# Editing a minibinder against a type I restriction-modification specificity domain

The target is the DNA specificity domain of a type I restriction-modification system from Pseudomonadota.

Target sequence: MNKLDISGWKEFVIGKLFEIKRPDSRSIKQYEDGSVPFVSSGNFNNGIDKFVTPFSDECLDRGNCITISPVDGSCFYQPTDFLGRGGGGSSIILLYNDNLNEKNGMFISTILRKH

Starting minibinder, 71 residues: LKERRLLYPDDISEETMNLAIYYALAAAEYKRRYDPSPEEQRQIDEAIELMIEGGPEAIKKAIEILKKIFN

Here is the predicted structure of the unmutated complex.
Amino acid sequence: MNKLDISGWKEFVIGKLFEIKRPDSRSIKQYEDGSVPFVSSGNFNNGIDKFVTPFSDECLDRGNCITISPVDGSCFYQPTDFLGRGGGGSSIILLYNDNLNEKNGMFISTILRKH
Amino acid sequence: LKERRLLYPDDISEETMNLAIYYALAAAEYKRRYDPSPEEQRQIDEAIELMIEGGPEAIKKAIEILKKIFN
Repeated sequence: MNKLDISGWKEFVIGKLFEIKRPDSRSIKQYEDGSVPFVSSGNFNNGIDKFVTPFSDECLDRGNCITISPVDGSCFYQPTDFLGRGGGGSSIILLYNDNLNEKNGMFISTILRKH
Repeated sequence: LKERRLLYPDDISEETMNLAIYYALAAAEYKRRYDPSPEEQRQIDEAIELMIEGGPEAIKKAIEILKKIFN
């Protein structure tokens, strides 16, 4: 049978407590280096693949956000605006709640990462 | 990345983990919307530090502290 479905446990918690969004960014290869974090499905460096310059016609994903990789369940708190990896099955999941802050965001992301 | 990461033993139940998340958000809402008394502020701070410390006993204690404030 399949490995334990990490989305089953997280879906219960996430669906009850968070607004869920998906990012729309382009392929990371299209971006030049810059100052905005590009957050992907990586499991280190707070999920940041590199820092990029956004295109003039795109909106950043709002900071004060928890990012989750559907690939391996990596989960991080993002304090500032960023570009989340969009596109396909590797796109990250964005969690929002008006009561998130840096302290509880780091705590909550650690709990969610456990699975 | 912080110098040390929070580590939680596998023996913390899913129910306890869900309650911890719920109460961490509720504590932030309470502090944001109200002017907690000095005693309430002390208890909220204690509970948040226990959640950051981690482990099943600390998390359960933090939940109990916050339940008393929010009832």

The binder's first helix lies across a hydrophobic patch formed by target W9, V13, L17, F18, F107, I108, I111 and L112, and reaches the loop around target N99. The binder's second helix and opening loop also touch the site.

Nothing here is measured: all structures and outcomes are computed. Each variant is built on and compared with the working design, the best so far.

## E14Q and M51D

Q: Binder E14, in helix 1, rests on target W9, and M51, in helix 2, on target F107. Is E14Q with M51D predicted to at least match the working design?

A: No, it falls far short and is dropped. No reliable pose emerges. A charge beside an aromatic ring is plausibly costly, though neither edit is tested alone.

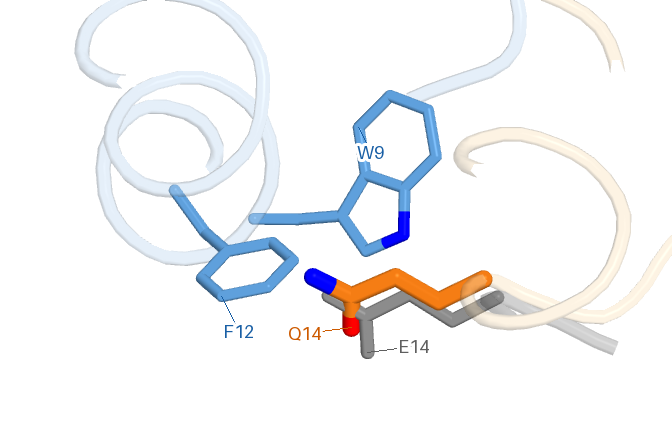
E14Q overlaid on the earlier pose, with the old side chain gray, the new one orange, and target W9 and F12 blue. Only one of the repeated predictions is pictured each time, with dashes for its possible hydrogen bonds; the text follows the consensus of the predictions, so the two can differ.

## P9Y and E14L

Q: Binder loop residue P9 has no stable contact, while E14 touches target W9. Is P9Y with E14L neutral for predicted binding?

A: Yes, roughly, so the working design stays. Y9 reaches target T110, I111 and K114, but the pose shifts: binder L14 disengages, Y8 leaves target F107 and T110, and N18 leaves target V13. Gains and losses may cancel.

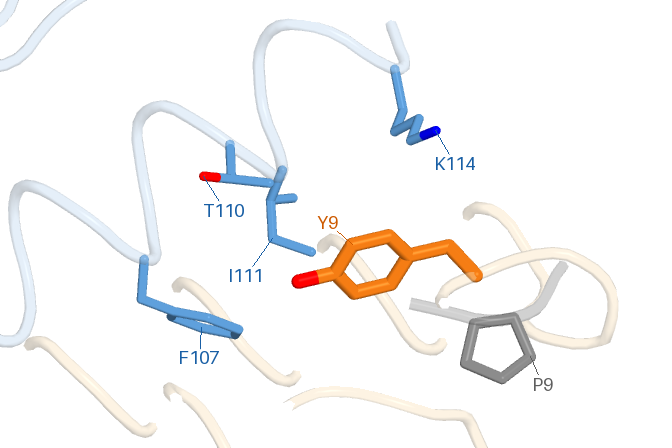
P9Y beside target F107, T110, I111 and K114.

## D10R and I21Q

Q: Binder loop residue D10 has no lasting contact, while I21, in helix 1, nestles among target V13, L17, F18, I108, I111 and L112. Assume D10R and I21Q are introduced. Is binding predicted to drop?

A: Yes, steeply, and both are discarded. The binder cannot be placed with confidence. Polar glutamine amid hydrophobic side chains is the likelier cause, since it would find few hydrogen-bond partners there.

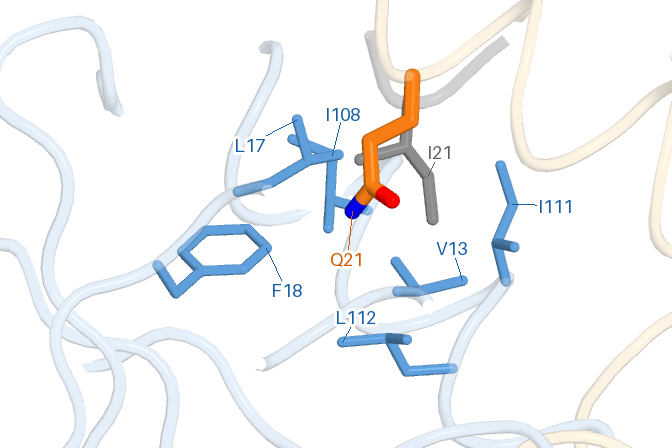
I21Q overlaid on the earlier pose, among target V13, L17, F18, I108, I111 and L112.

## K31E and I52Y

Q: Neither binder K31, in helix 1, nor I52, in helix 2, steadily touches the target. How would a binder carrying K31E and I52Y fare?

A: It is predicted to do better, and both edits are kept. E31 and the binder's D45 form salt bridges with target K103. Y52 hydrogen-bonds to the backbone of target K103 and F107 and lies against M106 and F107. Charge pairing and the larger polar ring may both help.

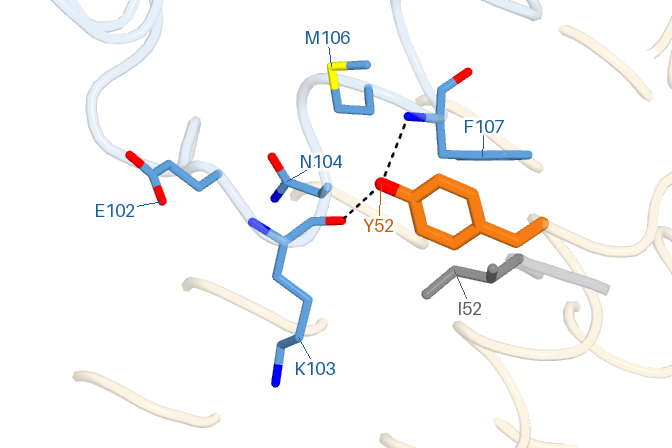
I52Y beside target E102, K103, N104, M106 and F107.

## Y8V and E29N

Q: Binder Y8, in the loop, touches target T110 and I111, and E29, in helix 1, touches target N99. What do Y8V and E29N do to predicted affinity?

A: They leave it about the same and are not kept. V8 only grazes target T110 and H115, while N29 still meets target N99. The tyrosine's packing appears dispensable.

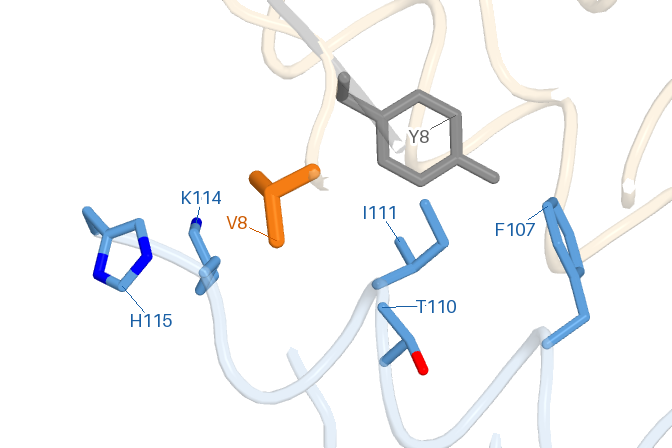
Y8V near target F107, T110, I111, K114 and H115.

## Y8P and M51F

Q: Binder Y8 rests on target T110 and I111, and M51 on target F107. I need a binder at least as good as the working design. Does Y8P with M51F clear that bar?

A: Yes, it is predicted to surpass it, and both edits carry forward. P8 has no stable contact, while F51 sits against target F107. Aromatic packing could explain the gain, as could a stiffer loop.

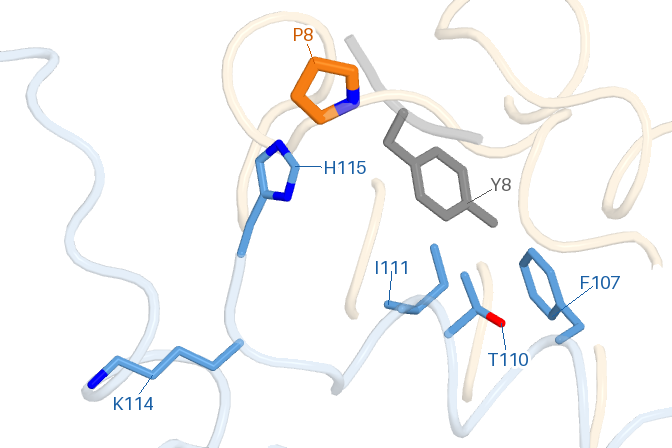
Y8P near target F107, T110, I111, K114 and H115.

## I48F

Q: Binder I48, in helix 2, just brushes target K103. Is I48F a neutral change?

A: No, it is predicted to be beneficial and is kept. F48 lies against target K103 and N104, probably filling space that isoleucine leaves open. The pose shifts, bringing binder N18 onto target F12, while Y52 loses its packing with target M106 and its hydrogen bond to F107.

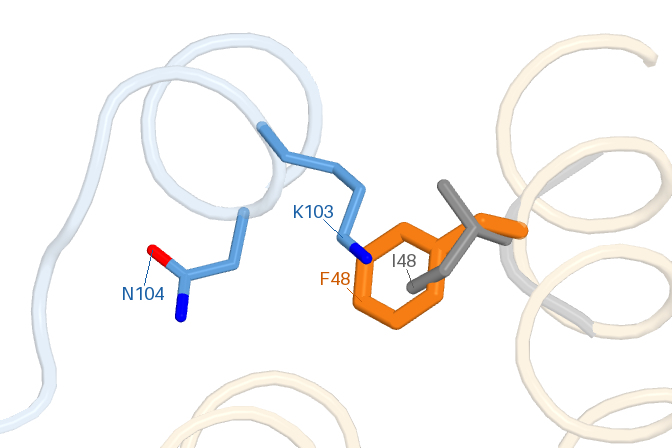
I48F beside target K103 and N104, with the old binder overlaid on the new pose.

## L6P and N18A

Q: Binder loop residue L6 has no stable contact, while N18, in helix 1, touches target F12 and hydrogen-bonds to its backbone. With L6P and N18A, is binding predicted to drop?

A: No, it is predicted to rise, and both edits stay. P6 grazes target T110, and A18 grazes target W9 and V13. The pose shifts so that I21 meets target V13 and L25 meets target L17. The smaller alanine may let helix 1 settle, though proline could contribute.

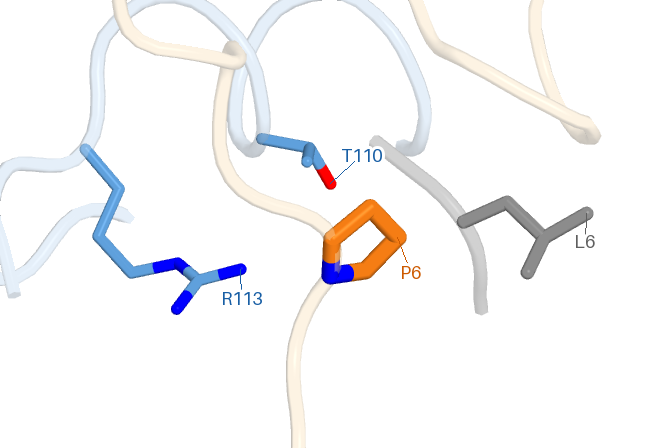
L6P near target T110 and R113, with the old binder overlaid on the new pose.

## A18E and Y52L

Q: Binder A18 skims target W9 and V13, and Y52 hydrogen-bonds to the backbone of target K103. How would A18E with Y52L fare?

A: Far worse, by prediction, so neither is kept. E18 touches target V13 and forms a salt bridge with K16, but L52 disengages. The pose shifts, parting I21 from target V13 and L25 from target L17. The new bridge apparently cannot repay these losses.

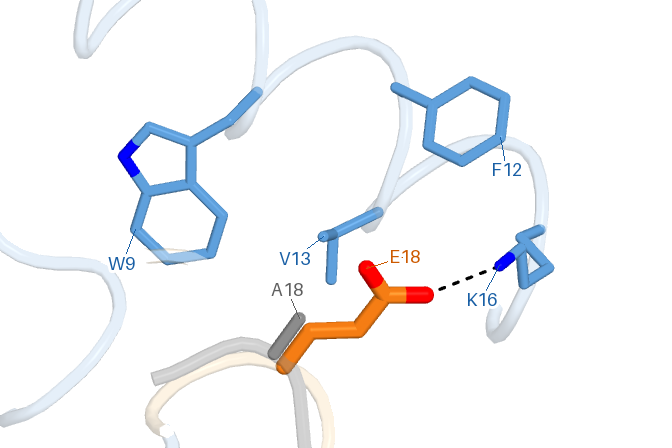
A18E beside target W9, F12, V13 and K16.

## R5K and F48K

Q: Binder loop residue R5 has no lasting contact, while F48 lies against target K103 and N104. Excuse the basic question, but what do R5K and F48K do to predicted affinity?

A: They reduce it and are dropped. Neither lysine engages the target. Binder Y52 gains packing with target K103, but E31 loses its salt bridge and A24 its backbone hydrogen bond to target N104. K48 may be repelled by target K103.

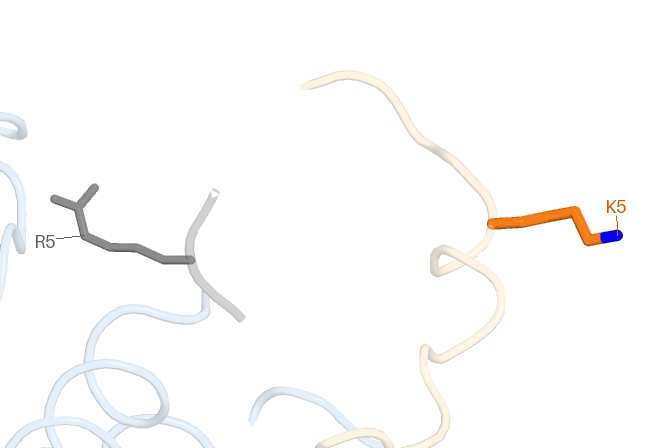
R5K, with the old binder overlaid on the new pose and no target residue close enough to draw.

## R5E

Q: Binder R5 has no steady partner on the target. Is R5E predicted to be at least as good as the working design?

A: It roughly matches it and is not adopted. E5 finds no partner either. Tolerance of this charge reversal suggests that F48K drives the previous loss.

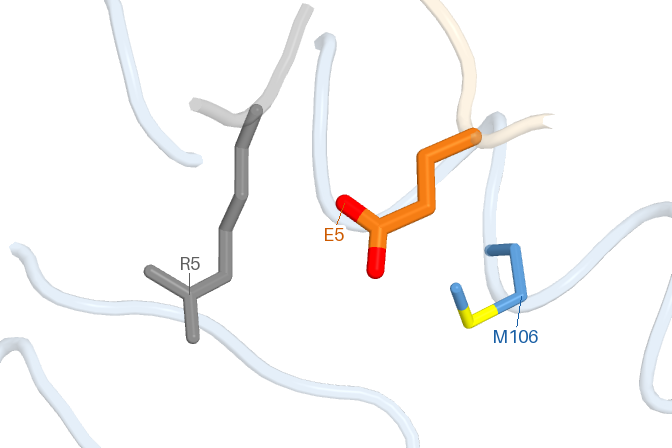
R5E near target M106, with the old binder overlaid on the new pose.

## E14S and A24Y

Q: Binder E14 touches target W9. A24, also in helix 1, fits against target F107 and I108, and its backbone hydrogen-bonds to N104. Is E14S with A24Y neutral?

A: No, it is predicted to be highly detrimental and is discarded. S14 still touches target W9, and Y24 meets target N104 and F107. Although Y52 gains packing with target K103, I21 and L25 both leave target F18, and the E31 bridge breaks. Tyrosine probably wedges the surfaces apart.

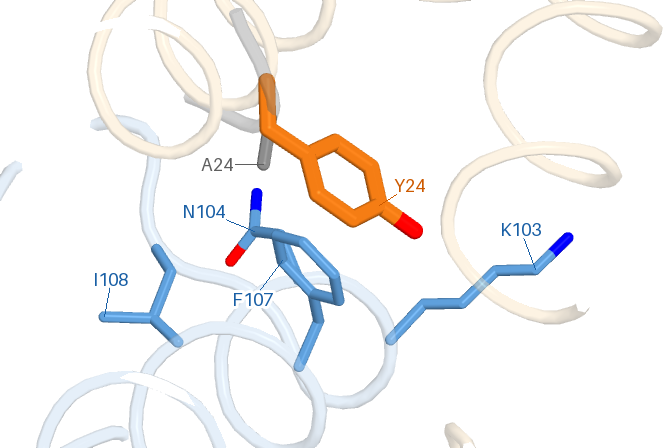
A24Y beside target K103, N104, F107 and I108.

## K61R

Q: Binder K61, in helix 3, makes no stable target contact. Assume K61R is introduced. Is binding predicted to drop?

A: No, it is predicted to stay about level, and the working design stands. R61 keeps the charge and also lacks a partner, which probably explains the result.

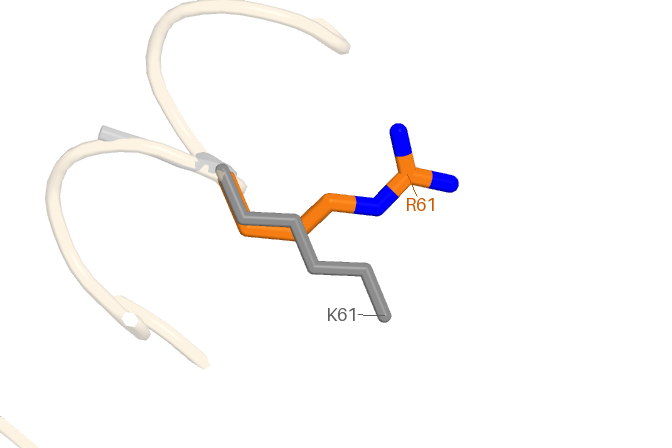
K61R, with no target residue close enough to draw.

## R32E and Y52S

Q: Binder R32, in helix 1, hydrogen-bonds to target N99, and Y52 to the backbone of target K103. How would R32E with Y52S fare?

A: It is expected to do worse and is set aside. Neither new residue holds a contact. Both may be too short to reach, though their shares of the loss are unknown.

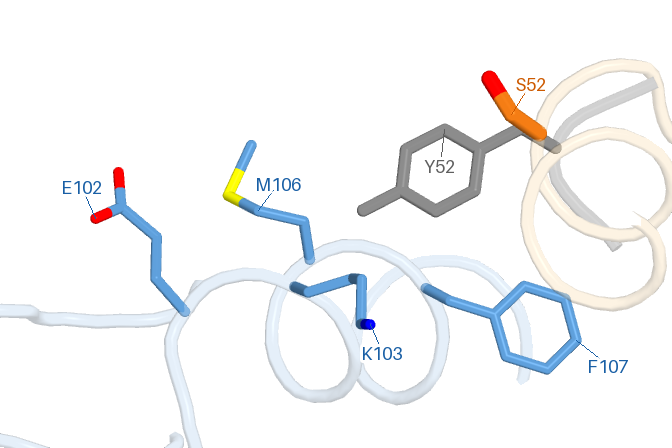
Y52S near target E102, K103, M106 and F107.

## L25F and F51L

Q: Binder L25, in helix 1, sits among target L17, F18, N97, L100 and I108, and F51 touches target F107. What do L25F and F51L do to predicted affinity?

A: They reduce it sharply and are dropped. L51 still meets target F107, while F25 trades target L17 for N99 and N104. Binder I21 leaves target F18, Y22 leaves target L17, and A24 loses its hydrogen bond. The ring at 25 may displace its neighbours, and losing the ring at 51 may add to the cost.

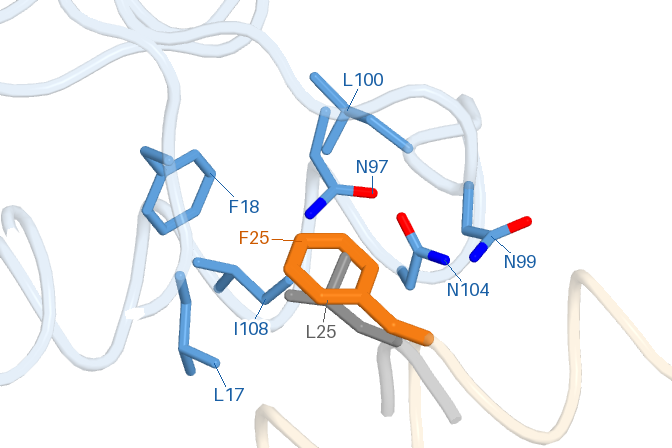
L25F among target L17, F18, N97, N99, L100, N104 and I108.

## E14L

Q: Binder E14 rests on target W9. Does E14L alone meet the bar set by the working design?

A: It is predicted to roughly match it and is not kept. L14 touches target I6 and W9, binder I12 gains target I111, and A18 gains target V13. However, binder M17, I21 and L25 lose target W9, V13 and L17 respectively. Packing seems merely redistributed.

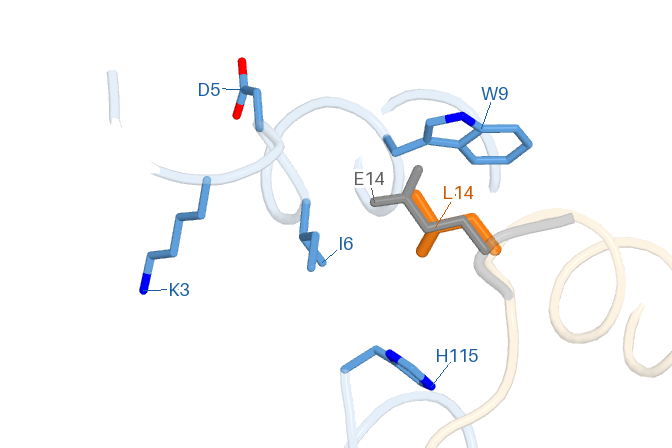
E14L near target K3, D5, I6, W9 and H115.

## D45E

Q: Binder D45, in helix 2, now only grazes target K103. Is D45E neutral for predicted binding?

A: Yes, approximately, so D45 stays. E45 has no stable contact, and E31 loses its bridge to target K103, suggesting that this bridge is not essential.

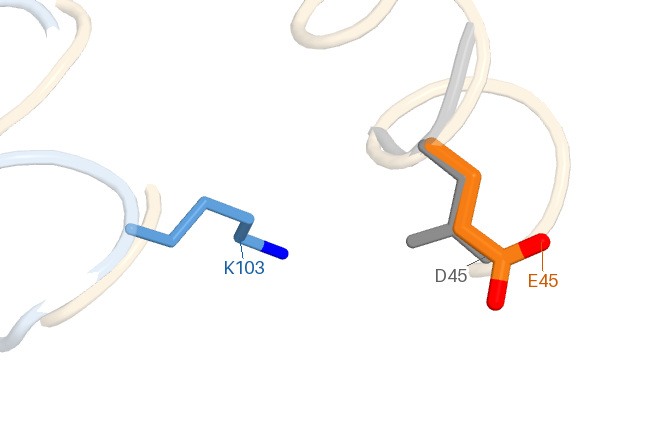
D45E near target K103.

## R5W and A24V

Q: Binder R5 has no stable contact, while A24 fits against target F107 and I108 and hydrogen-bonds through its backbone to N104. With R5W and A24V, is binding predicted to drop?

A: Yes, and neither edit is kept. W5 reaches target M106, F107 and T110, and V24 touches target N104, F107 and I108, but E31 and Y52 lose their bonds to target K103. As with tyrosine, extra bulk at 24 may be responsible, though W5 could also interfere.

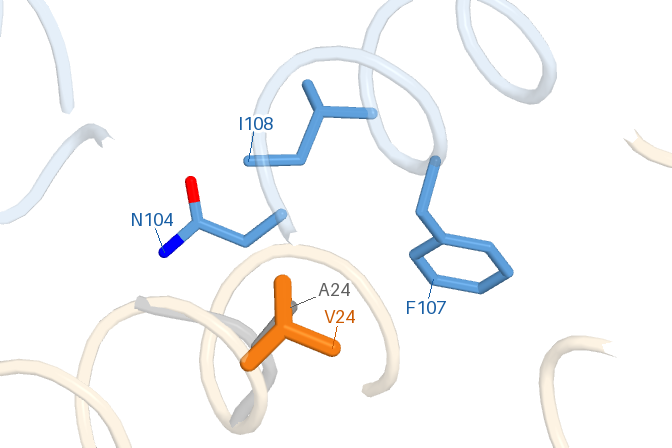
A24V beside target N104, F107 and I108.

## The final design

The best design carries L6P, Y8P, N18A, K31E, I48F, M51F and I52Y. It is predicted to bind far better than the start, with a confidently modelled interface.

Final sequence: LKERRPLPPDDISEETMALAIYYALAAAEYERRYDPSPEEQRQIDEAFELFYEGGPEAIKKAIEILKKIFN

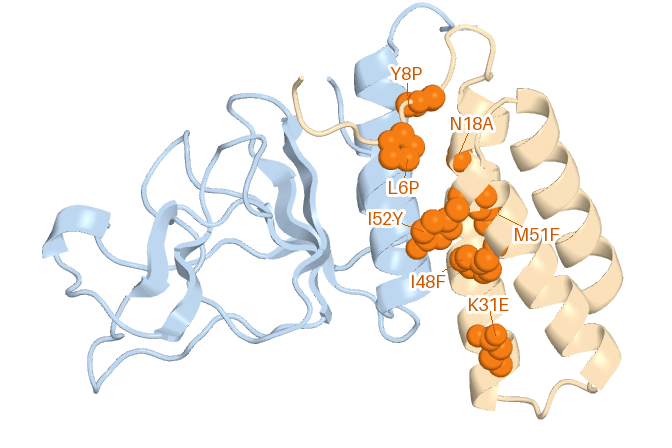
The final complex, with the target pale blue, the binder pale orange and side chains that differ from the start as orange spheres.

## What this target wants

The predictions favor a close-fitting hydrophobic face on helix 1. Binder I21 and L25 fill the patch around target L17, F18 and I108, M17 covers target W9 and I111, and small alanines at 18, 20 and 24 appear to allow a close approach.

On helix 2 they favor aromatics: F48 against target K103 and N104, F51 against target F107, and Y52 hydrogen-bonding to the backbone of target K103. Of these gains, only that from F48 is isolated. At the polar edge, binder R32 reaches target N99 and E31 pairs with target K103, though that bridge seems expendable. Binder positions 5, 14, 45 and 61 tolerate the single edits tried.

The predictions disfavor variants with polar or charged residues at 21, 48 or 51, larger ones at 18, 24 or 25, or shorter ones at 32 and 52, although all come from paired edits. Added contacts are not expected to help when they unseat the central helix.